Q: What is the target, and what is the starting design?

A: The target is a DUF4160 domain-containing protein from Burkholderiales, possibly just one domain of it. The binder is an antibody Fv, numbered sequentially along each chain. None of these binders has been made or tested, so all structures and binding effects are predictions.

Target: MKPKIAWVILNMPAVLPPFRAWRIVIYPNDHRPPHVHVLGVEEHARFELLCDLARVKLYSQKGFTLQQLRQLAAYLTRHIGQLCQQWENIHG

Starting design: VH: QVQLVQSGAEVKKPGASVKLSCKASGYTLTDFALNWVRQAPGQGLEWIGRINVKARKTSYAQKFQGRATLTADESTSTAYMELSSLRSEDTAVYFCARIAAGLFGYYSDYWGQGTLVTVSS VL: DIQMTQSPSSLSASVGDRVTITCRASQSVGYDLNWYQQKPGKAPKLLIYASKELESGVPSRFSGSGSGTDFTLTISSLQPEDFATYYCQQNRYTPTTFGQGTKVEIK

Q: Where is the site?

A: It centres on target residues Phe47 to Tyr59, where strands flank a short helical turn containing Asp52 and Leu53. Loop residue Pro33 and a helical face bearing Leu66, Leu69, Arg70 and Ala73 complete it.

Q: What happens in the first trial, with VH L103F and G105A in CDR-H3?

A: Leu103 forms a backbone-to-backbone hydrogen bond with target Leu58 and rests against Leu58 and Leu69, while Gly105 grazes target Lys57. The predicted effect is strongly negative, and the complex cannot be modelled reliably. A ring may crowd the leucine's niche, or the loop may need glycine's flexibility.

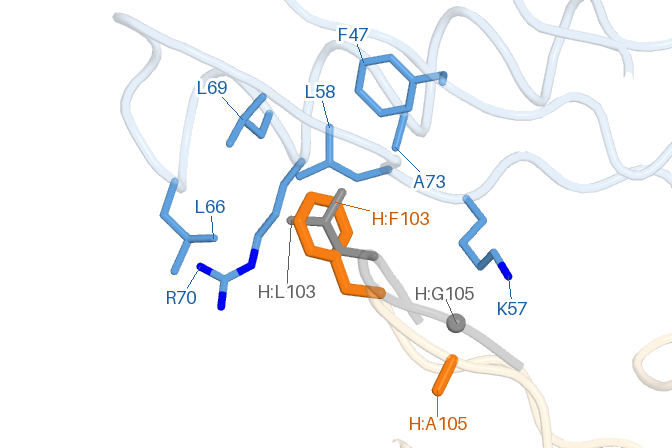
VH L103F and G105A near target Lys57, Leu58 and Leu69, with old side chains gray, new ones orange and target residues blue. These views use one predicted model apiece and draw its polar contacts as dashes; the text counts only contacts that most of the models share.

Q: And VH N52M with F104Q?

A: Asn52, in CDR-H2, lies against target Asp52 and hydrogen-bonds to its backbone. Phe104 brushes target Lys57, Leu58 and Leu66. The pair has a large negative predicted effect, leaving the binding position uncertain. Methionine cannot reproduce the amide's hydrogen bond, and glutamine puts a polar group near leucines; either could matter.

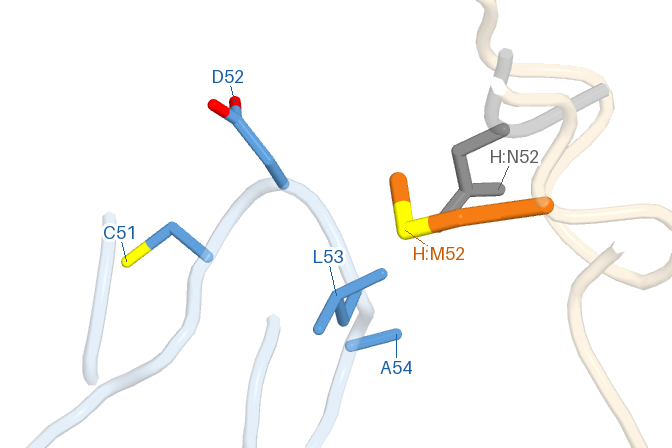
VH N52M near target Asp52 and Leu53.

Q: What about VH D31G with N52V?

A: Asp31, in CDR-H1, hydrogen-bonds through its backbone to target Arg55, and Asn52 bonds to target Asp52. Here the predicted effect is negative. Gly31 keeps the backbone bond, while Val52 gives up the Asp52 contacts and leans on target Leu53. That lost hydrogen bond is a plausible cause, though removing an acid near Arg55 may contribute.

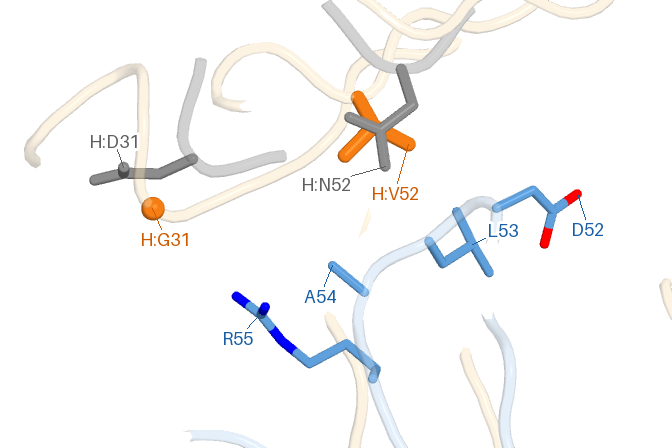
VH N52V and D31G beside target Asp52, Leu53 and Arg55.

Q: How does VH N52Y fare with VL R92V?

A: Asn52 has its bond to target Asp52, and Arg92, in CDR-L3, skims target Tyr59. The prediction is strongly negative, with no dependable placement of the binder. Tyrosine may be too large for the asparagine's spot, but the VL substitution could be equally responsible.

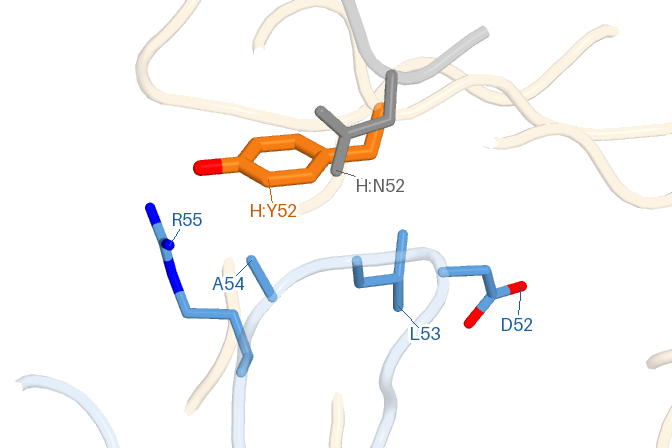
VH N52Y near target Asp52, Leu53 and Arg55.

Q: What follows from VH R50L and G102L?

A: Arg50, in CDR-H2, forms a salt bridge with target Asp52, and Gly102 only just reaches target Val56. Together they have a sharply negative predicted effect, and no trustworthy complex emerges. Leucine cannot pair with the acid, and a side chain at 102 may obstruct the loop's close approach.

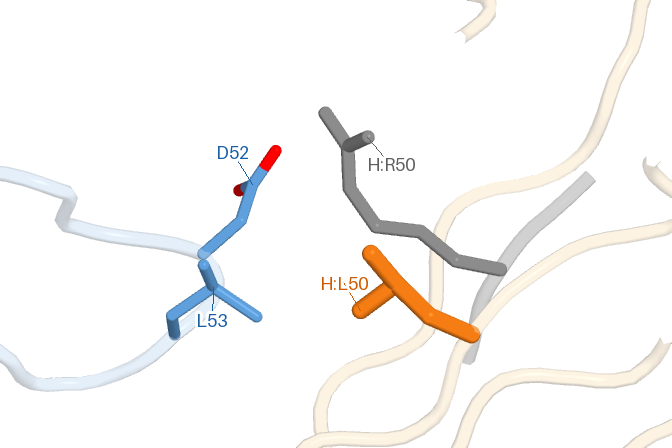
VH R50L beside target Asp52 and Leu53.

Q: And VH R50F with Y106K?

A: Arg50 makes that salt bridge, while Tyr106, in CDR-H3, covers target Leu50 and Leu53. The predicted effect comes out negative. Phe50 touches Asp52 without a charge to offer, and Lys106 keeps only Leu53, which VH Asn52 now also meets. Losing either the charge pair or the aromatic cover could explain it.

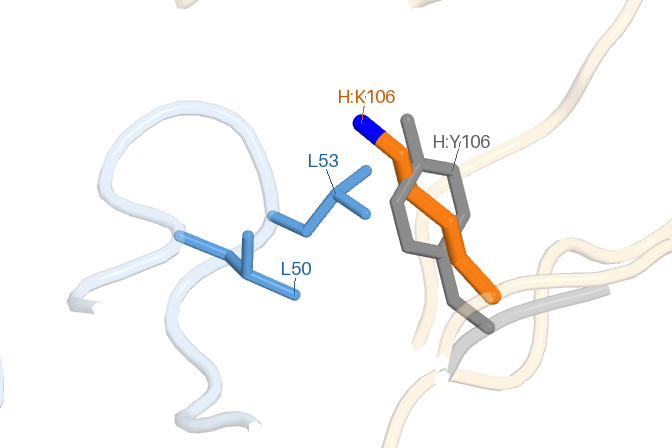
VH Y106K near target Leu50 and Leu53.

Q: What do VH K57R and A101F do?

A: Lys57, in CDR-H2, sits against target Asp52, and Ala101, in CDR-H3, against target Arg55. The predicted effect is positive, and this becomes the running best. Arg57 stays on Asp52, while Phe101 spans target Leu53 and Arg55. VH Asn52 loses its hydrogen bond, and VH Ile99 its contact with Leu53. The ring may compensate by burying more nonpolar surface, although the substitutions are not tested apart.

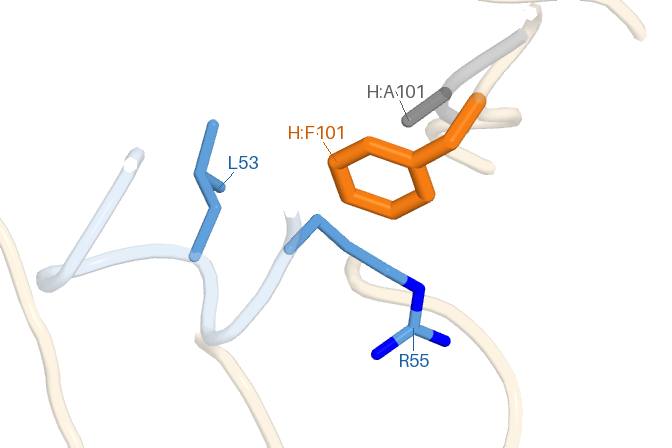
VH A101F beside target Leu53 and Arg55.

Q: On that new background, what about VH L29F?

A: Leu29, in CDR-H1, has no lasting contact with the target. The predicted effect is essentially neutral, so the substitution is not kept. Phe29 also stays clear of the target, which probably explains the result, though VH Asn52 picks up target Leu53.

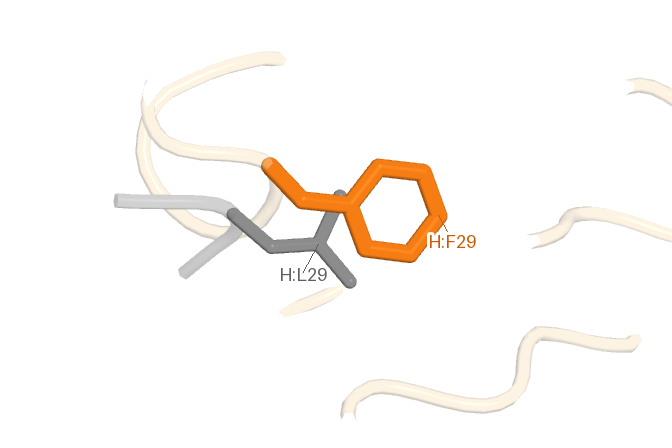
VH L29F, with no target residue close enough to be drawn.

Q: And VH R57K with Y106V?

A: Arg57 rests on target Asp52, and Tyr106 on target Leu50 and Leu53. A large negative effect is predicted. The restored lysine still meets Asp52, and VH Asn52 gains Leu53, but Val106 merely brushes target Leu50 and Lys57. Suspicion falls on valine being too short to cover the leucines, though the reversion may also cost something.

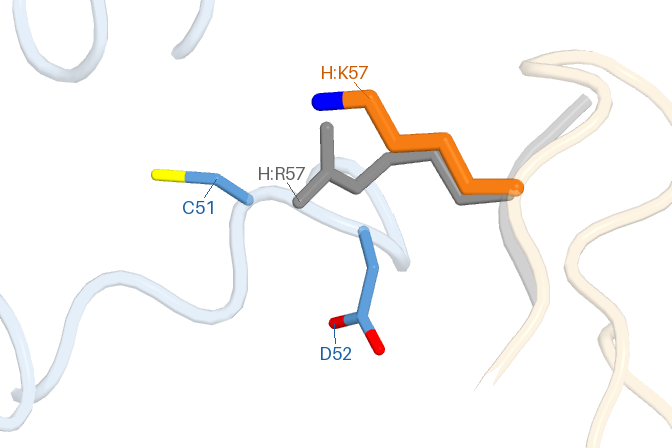
VH R57K near target Cys51 and Asp52, with the old binder laid onto the new pose.

Q: What does VH L103Y do by itself?

A: Leu103 nestles against target Leu58 and Leu69, backbone bonded to Leu58. The predicted effect is strongly negative, and the binder's position becomes uncertain. This trial isolates position 103, suggesting that its hydrophobic niche cannot accommodate a large ring tipped with a hydroxyl.

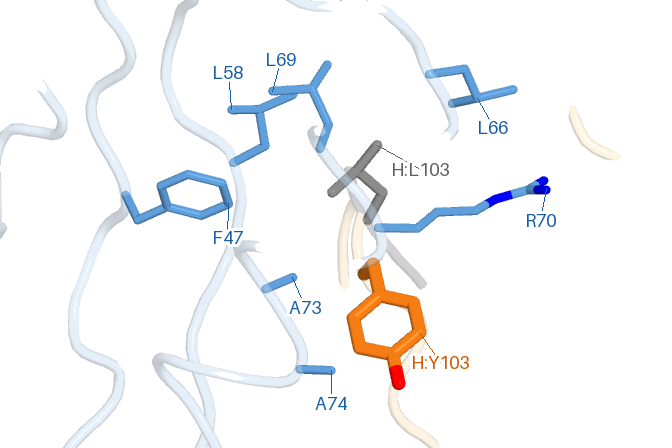
VH L103Y among target Phe47, Leu58, Leu69 and Ala73.

Q: What about VH L103P with F104L?

A: Leu103 holds those same contacts, and Phe104 lightly touches target Lys57 and Leu58. The prediction is heavily negative, with no credible arrangement of the complex. Proline lacks a backbone NH and restricts the loop's shape, which could disrupt pairing with Leu58. The share due to Leu104 is unknown.

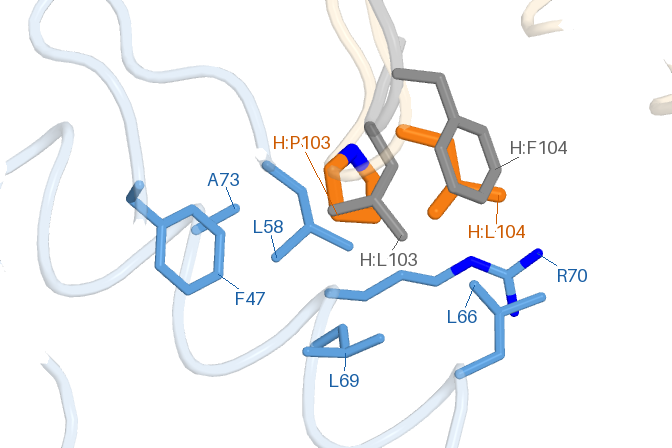
VH L103P and F104L near target Leu58, Leu66 and Leu69.

Q: And VH A33I with VL R92F?

A: Ala33, in CDR-H1, grazes target Leu53. In the running best, Arg92 forms a salt bridge with target Glu48, while lying near the like charge of target Lys57. These substitutions have a large negative predicted effect and yield no reliable complex. Phenylalanine cannot make that bridge, and isoleucine may crowd Leu53.

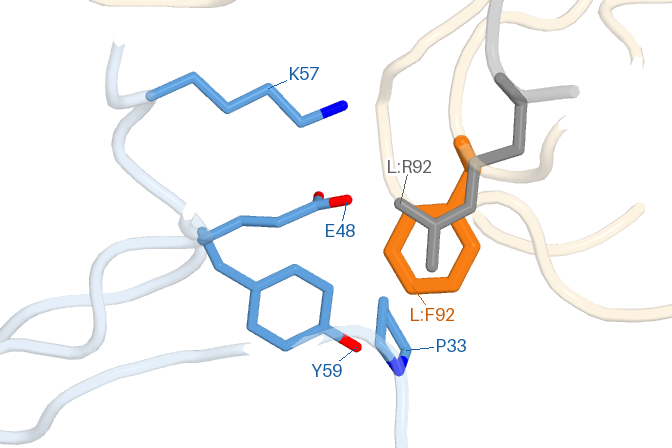
VL R92F near target Pro33, Glu48, Lys57 and Tyr59.

Q: How does VH F101L compare?

A: Phe101 lies across target Leu53 and Arg55. Replacing it has a strongly negative predicted effect, and the binder can no longer be placed with confidence. Hydrophobicity alone seems insufficient. Since alanine supports a complex in the starting design, leucine's branched shape may fit poorly where a flat ring fits well.

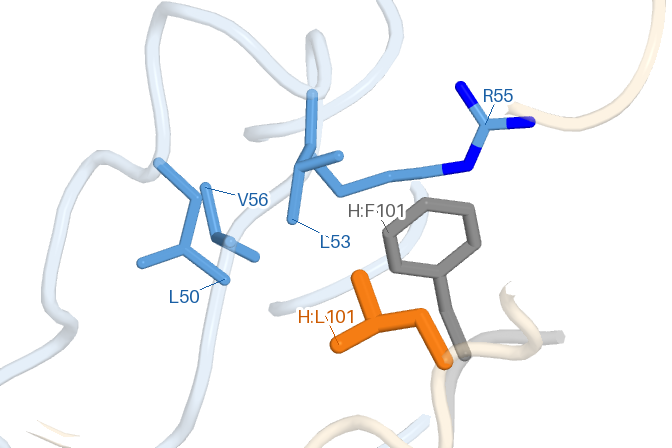
VH F101L beside target Leu53 and Arg55.

Q: What about VL G30V and T96D?

A: Neither Gly30, in CDR-L1, nor Thr96, in CDR-L3, touches the target consistently. The predicted effect is positive, and both enter the running best. Val30 makes light contact with target Tyr59, and Asp96 has no steady partner on the target. A little nonpolar contact may help, but it hardly explains the gain, and neither substitution can be credited alone.

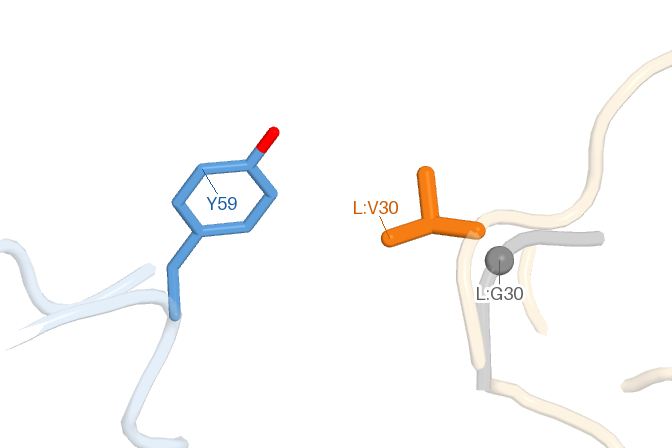
VL G30V near target Tyr59.

Q: And VH R57L with F101W?

A: Arg57 touches target Asp52, and Phe101 touches target Leu53 and Arg55. For this pair the predicted effect is negative. Leu57 still meets Asp52 but offers it no opposite charge, and Trp101 keeps Arg55 while losing Leu53. The larger ring may be unable to settle against both.

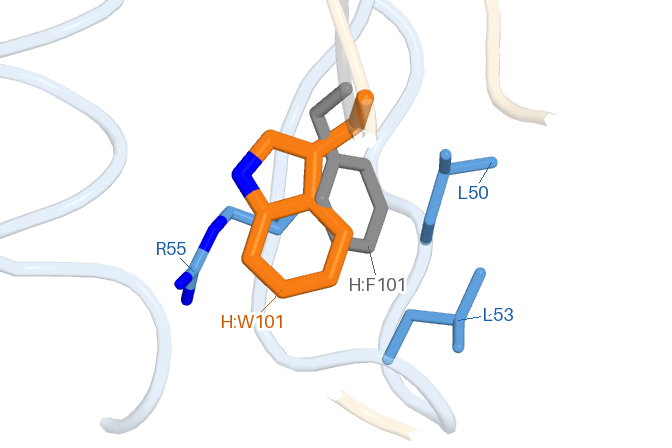
VH F101W near target Leu53 and Arg55.

Q: What happens with VL Y31R?

A: Tyr31, in CDR-L1, hydrogen-bonds to the backbone of target Leu58. The predicted effect is positive, and Arg31 is carried forward in the running best. It makes no persistent contact with the target, so the contacts do not explain the gain. The tyrosine's bond appears dispensable.

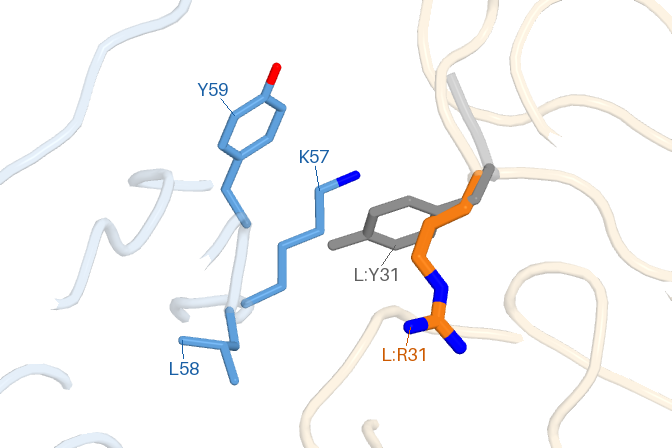
VL Y31R near target Lys57, Leu58 and Tyr59.

Q: And VH L103V with G105D?

A: Leu103 has its backbone bond to target Leu58 and contacts with Leu58 and Leu69; Gly105 skims target Lys57. The predicted effect is strongly negative. Val103 moves to target Arg70, Asp105 finds no stable target contact, and VH Asp31 loses its bond to target Arg55. VH Arg50 regains its bridge to target Asp52, VH Ser59 hydrogen-bonds to the same acid, and VH Phe104 meets target Leu66. The binder seems to have shifted, with these gains failing to replace the Leu58 anchor.

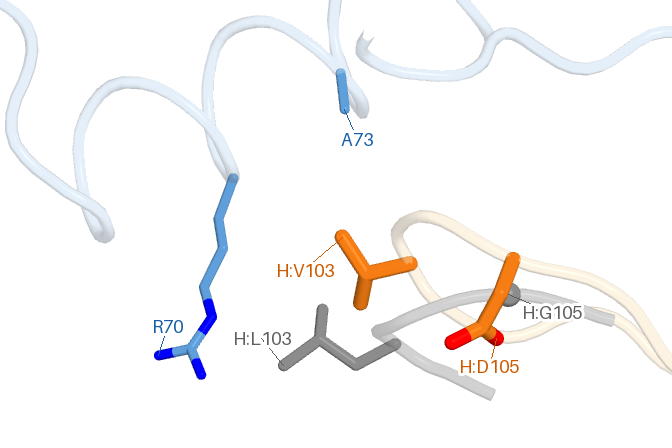
VH L103V and G105D near target Arg70 and Ala73, with the old binder laid onto the new pose.

Q: Which design is best overall?

A: The one with VH K57R and A101F plus VL G30V, Y31R and T96D. Its predicted improvement over the start is large, and its interface is modelled confidently.

Final design: VH: QVQLVQSGAEVKKPGASVKLSCKASGYTLTDFALNWVRQAPGQGLEWIGRINVKARRTSYAQKFQGRATLTADESTSTAYMELSSLRSEDTAVYFCARIAFGLFGYYSDYWGQGTLVTVSS VL: DIQMTQSPSSLSASVGDRVTITCRASQSVVRDLNWYQQKPGKAPKLLIYASKELESGVPSRFSGSGSGTDFTLTISSLQPEDFATYYCQQNRYTPDTFGQGTKVEIK

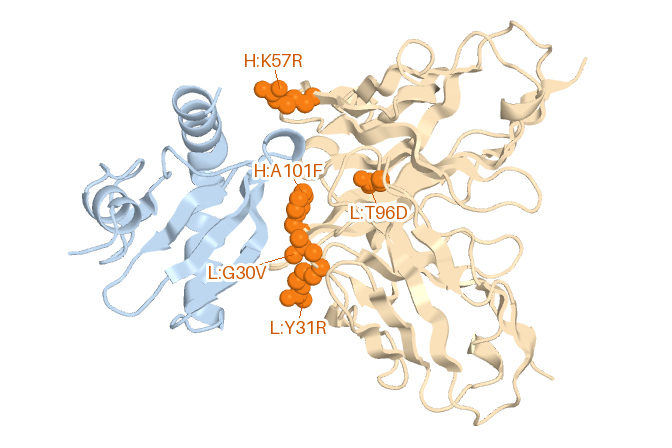
The whole final complex, with the target pale blue, the binder pale orange and side chains that differ from the start as orange spheres.

Q: What does this target want from a binder?

A: The predictions favor a hydrophobic CDR-H3 with closely fitted shapes. VH Leu103 pairs backbones with target Leu58 and also touches Leu69, with VH Phe104 beside Leu58. VH Phe101 spans target Leu53 and Arg55, and VH Tyr106 covers target Leu50 and Leu53.

Around that core, they favor polar partners. VH Asn52 bonds to the backbone of target Asp52 and Leu53, VH Arg57 lies against Asp52, and VH Asp31's backbone meets target Arg55. VL Asp32 and Arg92 form salt bridges with target Lys57 and Glu48 respectively, while VL Val30 adds nonpolar contact with target Tyr59.

The clearest things to avoid are tyrosine at VH 103 and leucine at VH 101, each strongly negative alone. The predictions also disfavor other replacements of VH Leu103, Asn52, Tyr106 or Arg50, of VH Gly102 or Gly105, and of VL Arg92. That evidence comes only from paired substitutions, however, and Arg50's salt bridge is absent from the final model.